The target is a carrier domain-containing protein from Streptomyces.

Target sequence: MVREWDEHFDGLMRQVLKGLPAGAEIVPDLDLAAQGVDSMAIVELIVQVEETYGIVFPDEAIHPETFATPSALWKAISGQISPERSGEGL

Starting binder sequence: SEEEEDAGLPPEERMRRRPERIVRNNPSARKFIPRLERLIEEAIAEADQLSESDRRDIALMLPMIPFLKLKHPKRAAKYEAILKELLAQ

All structures and binding outcomes here are computed predictions, not measurements.

## Candidate 1

P19F/L39H/F67W replaces three nonpolar binder residues. Pro19 packs on target Met40, Leu39 on target Asp59 and Ile62, and Phe67 on target Met40 and Val43. The model expects binding to fall sharply. No reliable complex emerges, so contacts cannot explain the loss.

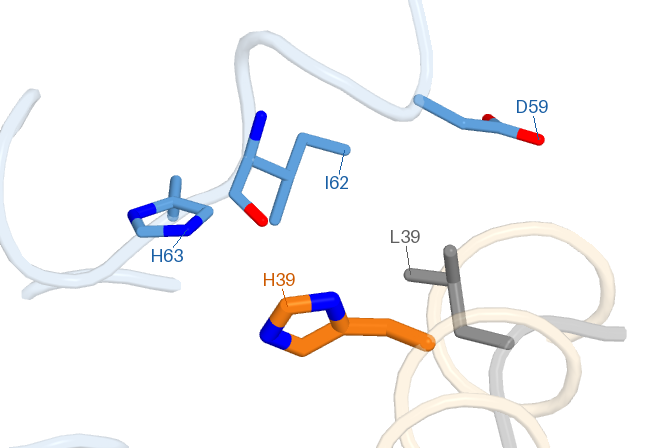
L39H near target Asp59, Ile62 and His63, with the old side chain gray, the new one orange and target residues blue. The close-ups each come from a single predicted structure, whose polar contacts are dashed; the text counts only contacts that most of the models share.

## Candidate 2

N26Y/R56E/L60A alters binder Asn26, which hydrogen-bonds to target Glu44; Arg56, which pairs with target Glu65; and Leu60, which lies against target Ser39, His63 and Pro64. Binding is expected to decrease greatly relative to the starting design. Tyr26 rests on target Gln48, Glu56 grazes target Pro64, and Ala60 keeps only its backbone hydrogen bond to target Ser39. Lost polar bonds and lost packing probably both contribute.

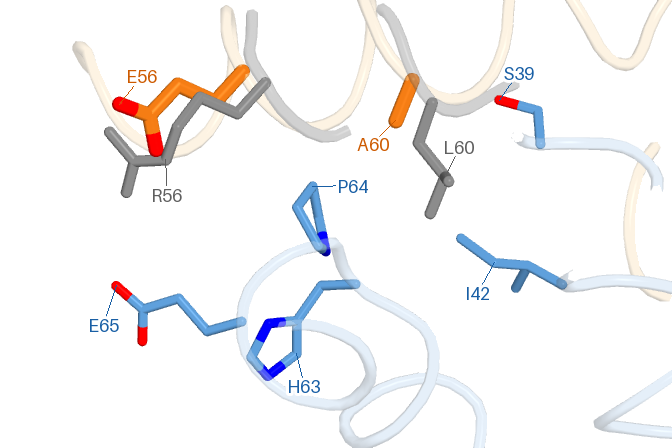
L60A and R56E with target Ser39, Ile42, His63, Pro64 and Glu65.

## Candidate 3

S28G/L60F/F67L removes binder Ser28, a hydrogen-bond partner of target Glu51, enlarges Leu60 beside target Pro64, and shrinks Phe67 over target Met40 and Val43. The predicted hold on the target is firmer, and this becomes the running best. Phe60 reaches target Ile42, Ile62, His63, Pro64 and Phe67 while keeping the backbone bond. Binder Leu67 preserves the old packing, and Gly28 gives up its hydrogen bond. The ring's wider nonpolar contact plausibly drives the gain, although no mutation is tested alone.

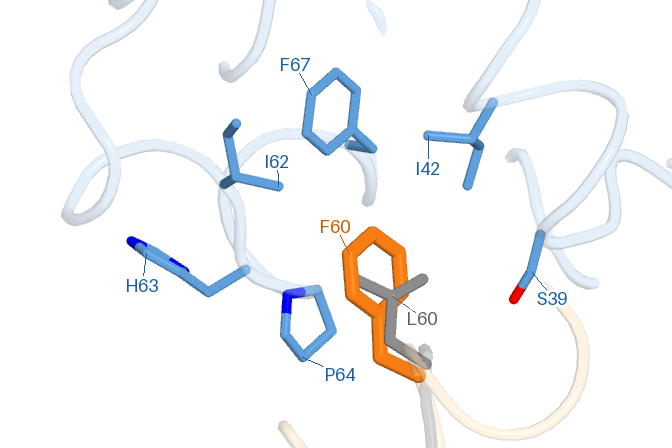
L60F with target Ser39, Ile42, Ile62, His63, Pro64 and Phe67.

## Candidate 4

R18M/F60I/P63Q changes binder Arg18, which pairs with target Asp38 and packs on target Met40; Phe60, in the patch around target Ile62; and Pro63, against target Ser39. With these mutations, predicted binding appears greatly diminished. The model finds no dependable placement, leaving the cause unresolved.

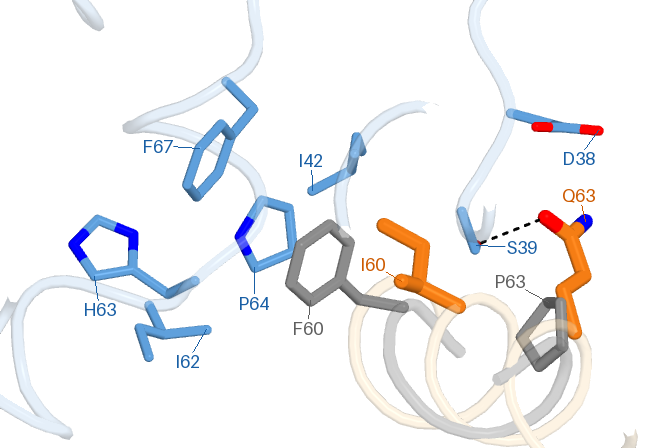
F60I and P63Q with target Asp38, Ser39, Ile42, Ile62, His63, Pro64 and Phe67.

## Candidate 5

R18H/P63I/L67K replaces binder Arg18 at target Asp38, Pro63 at target Ser39, and Leu67 at target Met40 and Val43. In silico, it should lower affinity substantially. The binding geometry is again uncertain, though a lost salt bridge and a charge on a nonpolar patch are both plausible liabilities.

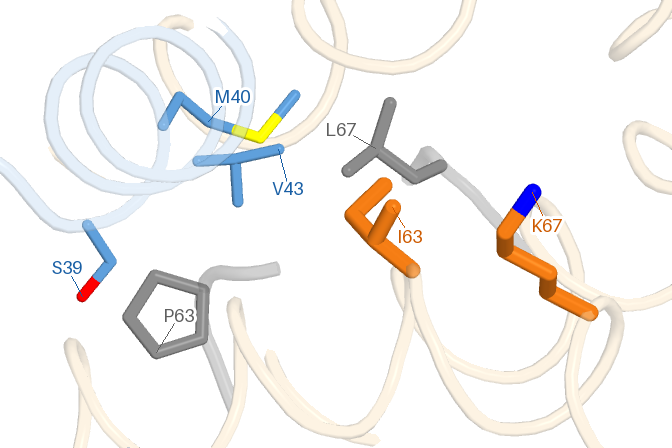
L67K and P63I, laid onto the earlier design's pose, with target Ser39, Met40 and Val43.

## Candidate 6

N26F/F32Y/L39M alters binder Asn26, now hydrogen-bonded to target Glu44 and Gln48; Phe32, on target Val43 and Ile46; and Leu39, on target Asp59 and Ile62. If these mutations are made, the binder is predicted to bind much worse. Tyr32 and Met39 keep the same partners, but Phe26 can only pack where asparagine formed hydrogen bonds. Binder Phe60 also loses its backbone bond. These polar losses may be responsible, as may a hydroxyl on a nonpolar surface.

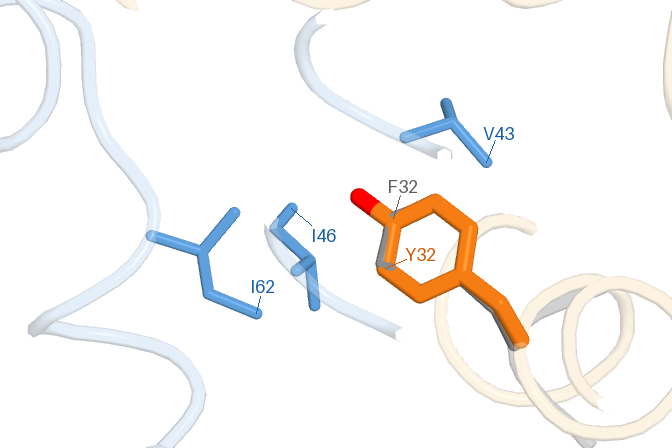
F32Y with target Val43, Ile46 and Ile62.

## Candidate 7

L39M/E42K/D57N changes binder Leu39, on target Asp59 and Ile62, and two acidic binder residues: Glu42 near target Asp59 and Asp57 near target Glu65. The model expects binding to rise, and all three mutations are carried forward. Met39 packs as leucine did, Lys42 finds no stable partner, and Asn57 only brushes the target. Relief of like-charge repulsion is the likeliest explanation.

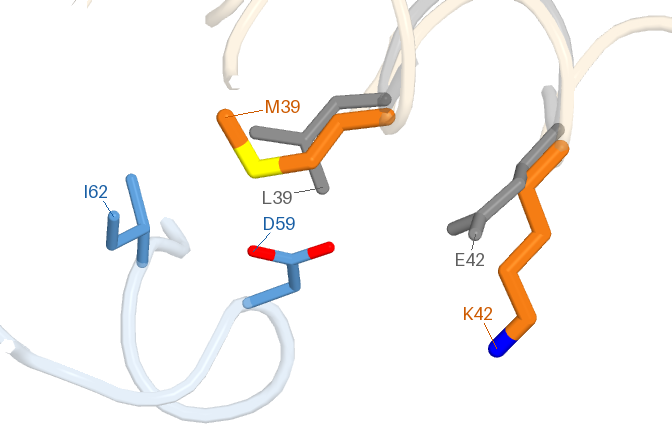
L39M and E42K with target Asp59 and Ile62.

## Candidate 8

N26D/P63L/M64W replaces binder Asn26, bonded to target Glu44 and Gln48; Pro63, on target Ser39; and Met64, on target Ser39 and Val43. Binding is expected to decrease steeply relative to the running best. Leu63 keeps its contact, while Trp64 adds target Ile42 and Ile62 and a hydrogen bond to the target Ser39 backbone. However, Asp26 loses both hydrogen bonds, and binder Phe60 loses its backbone bond and its contact with target Ile62. Tryptophan may crowd the neighboring ring.

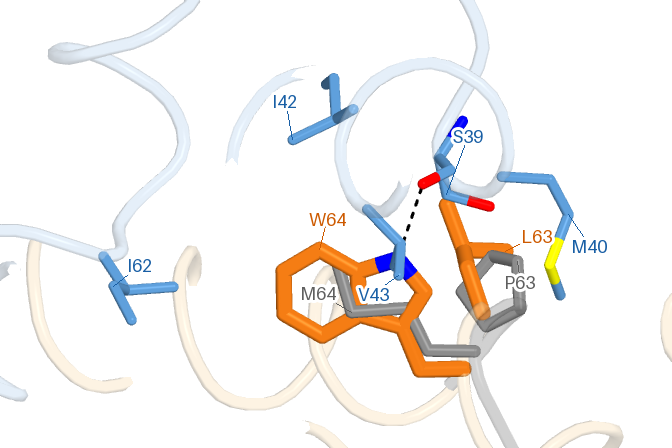
M64W and P63L with target Ser39, Met40, Ile42, Val43 and Ile62.

## Candidate 9

I22K/F32L/M39F alters binder Ile22, on target Met40 and Glu44; Phe32, on target Val43 and Ile46; and Met39, on target Asp59 and Ile62. Judged against the running best, the modelled hold is far looser. Leu32 retains its partners, but Lys22 and Phe39 disengage. Binder Arg18 and Pro19 also leave the target, suggesting that the second helix loses its footing around target Met40.

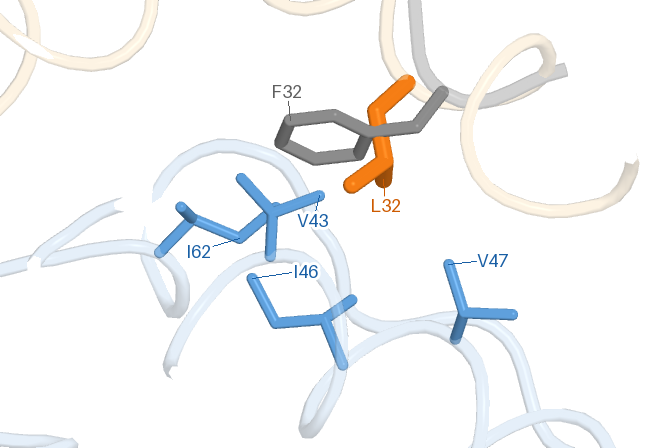
F32L with target Val43, Ile46, Val47 and Ile62.

## Candidate 10

R18N/F32M/R35F changes binder Arg18 at target Asp38, Phe32 at target Val43 and Ile46, and Arg35, which pairs with target Glu50 and hydrogen-bonds to the target Phe57 backbone. In their presence, computed binding appears severely diminished. No trustworthy complex is obtained, so removal of two salt bridges is only a suspected cause.

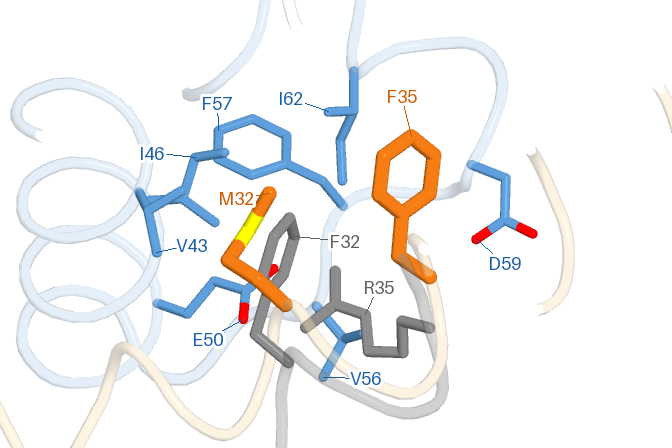
R35F and F32M, laid onto the earlier design's pose, with target Val43, Ile46, Glu50, Val56, Phe57, Asp59 and Ile62.

## Candidate 11

F60S/P63F/M64Y rearranges the aromatic side chains of the binder's fourth helix, where Phe60 covers the patch around target Ile62, and Pro63 and Met64 meet target Ser39. In silico, affinity should drop markedly. Phe63 and Tyr64 both reach target Ile42, and Tyr64 hydrogen-bonds to the target Ile62 backbone. Ser60 keeps only target His63 and Pro64. Nearby rings apparently cannot substitute for one at position 60.

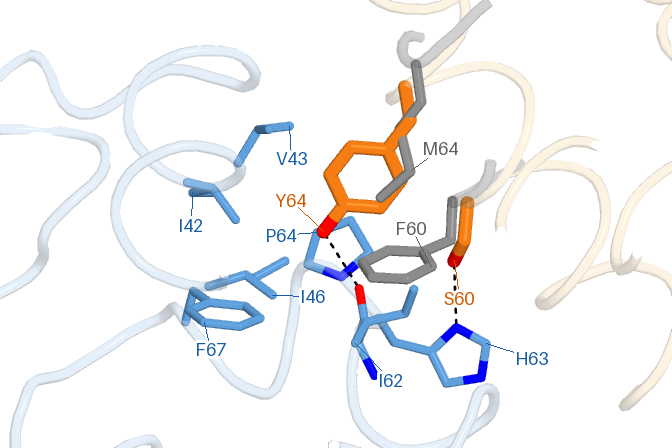
F60S and M64Y with target Ile42, Val43, Ile46, Ile62, His63, Pro64 and Phe67, with the old binder laid onto the new pose.

## Candidate 12

F60Y/M64L/L67F adds a hydroxyl to binder Phe60, in the target Ile62 patch, and replaces Met64 and Leu67, both on target Val43. The binder is predicted to bind far worse. Binder Leu64 and Phe67 keep their partners, but Tyr60 loses the backbone bond and target Ile42, Ile62 and Phe67. The hydroxyl may be poorly tolerated among these nonpolar residues.

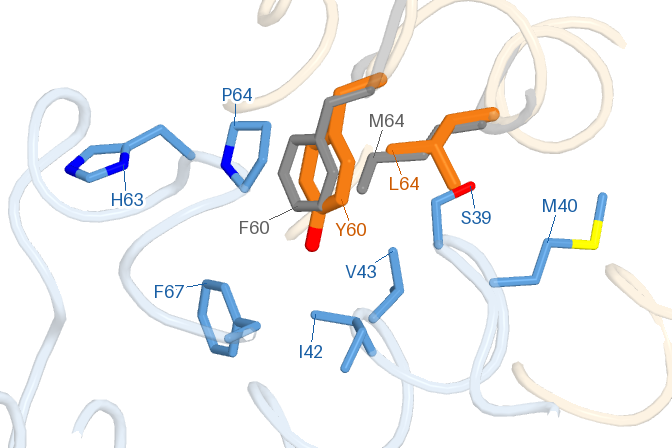
F60Y and M64L with target Ser39, Met40, Ile42, Val43, His63, Pro64 and Phe67.

## Candidate 13

R18M/P19L/R35H replaces binder Arg18 and Arg35, paired with target Asp38 and Glu50, and Pro19, on target Met40. The model expects binding to fall considerably. Met18 and Leu19 still touch target Met40, and His35 hydrogen-bonds to target Asp59 instead. Both salt bridges disappear, as do the Phe60 backbone bond and the contacts of binder Pro66 and Leu67 with target Met40. Arginine's charge and reach seem hard to replace.

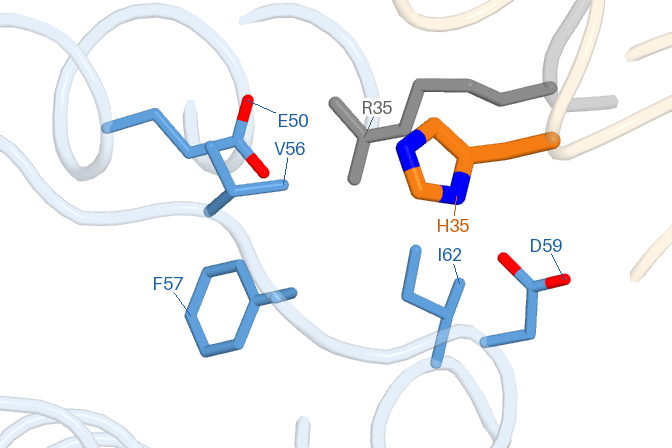
R35H with target Glu50, Val56, Phe57, Asp59 and Ile62.

## Candidate 14

N26D/R38D/L67F alters binder Asn26, bonded to target Glu44 and Gln48; Arg38, paired with target Asp59; and Leu67, on target Met40 and Val43. Binding is expected to decrease relative to the running best. Binder Phe67 packs much as leucine did, but Asp26 lies near target Glu51, Asp38 has no lasting contact, and Phe60 loses its backbone bond. Added negative charge probably suits this acidic surface poorly.

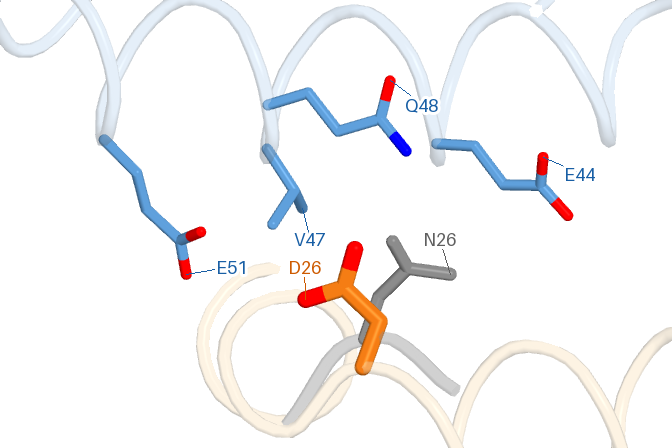
N26D with target Glu44, Val47, Gln48 and Glu51.

## Candidate 15

R18I/F32M/M64L changes binder Arg18 at target Asp38, Phe32 at target Val43 and Ile46, and Met64 at target Ser39 and Val43. The predicted hold is looser than that of the running best. Met32 and Leu64 maintain their packing, but Ile18 forms no salt bridge, and binder Phe60 slips from target His63 and Phe67 toward Ser39. Either loss could account for the decline.

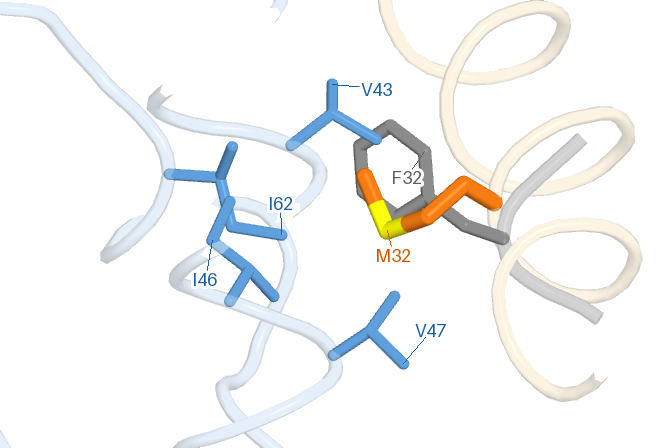
F32M with target Val43, Ile46, Val47 and Ile62.

## Candidate 16

P19A/A29V/K71T alters binder Pro19, on target Met40; Ala29, which grazes target Val47; and Lys71, which has no consistent partner. With these mutations, predicted binding appears enhanced, and they are retained. Ala19 keeps only a faint contact and Thr71 makes no stable one, while Val29 packs on target Val43 and Val47. Valine filling space on this nonpolar surface is the most likely benefit.

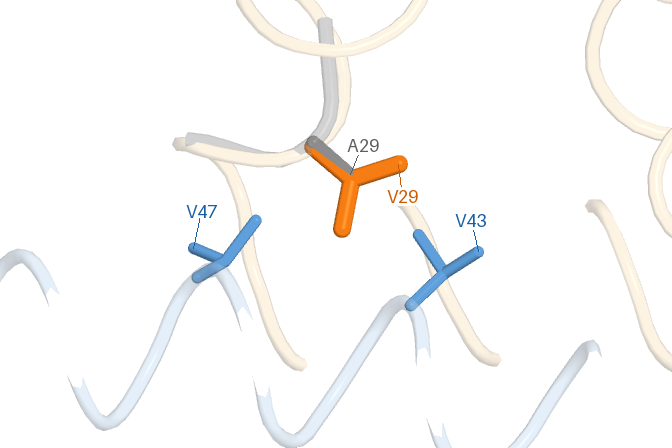
A29V with target Val43 and Val47.

## The best design

Candidate 16 is the best overall, combining the mutations of candidates 3, 7 and 16. It has a confidently modelled interface and is predicted to bind far better than the starting design.

Final binder sequence: SEEEEDAGLPPEERMRRRAERIVRNNPGVRKFIPRLERMIEKAIAEADQLSESDRRNIAFMLPMIPLLKLTHPKRAAKYEAILKELLAQ

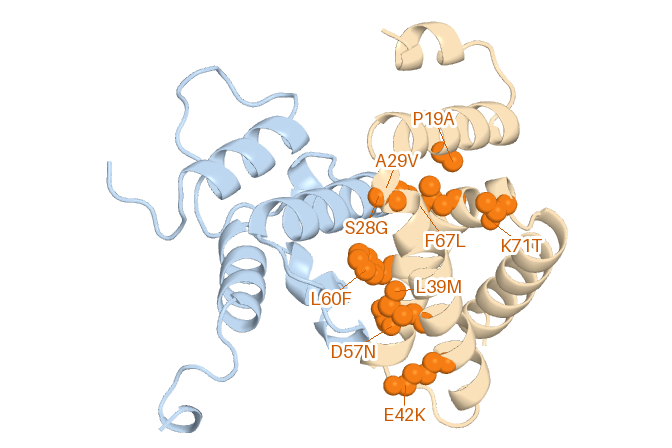
The final complex, with the target pale blue, the binder pale orange and side chains that differ from the start as orange spheres.

## What the predictions favor

Because mutations arrive in groups, preferences at single positions are inferences. The predictions favor nonpolar coverage of target Met40, Val43, Ile46 and Val47 by binder Ile22, Val29, Phe32, Met64 and Leu67, with a compact Pro63 against target Ser39. Binder position 60 fares best as phenylalanine, spanning target Ile42, Ile62, His63, Pro64 and Phe67 while its backbone bonds to Ser39. A flexible nonpolar residue at binder position 39 suits target Ile62.

Around this core, the predictions favor binder arginines at 18, 35, 38 and 56, facing target Asp38, Glu50, Asp59 and Glu65, respectively. They also favor a neutral amide at binder position 26 for target Glu44 and Gln48. They disfavor acidic residues near the target's carboxylates, lysine on its nonpolar patch, smaller or hydroxyl-bearing replacements for binder Phe60, and bulky rings at binder position 64.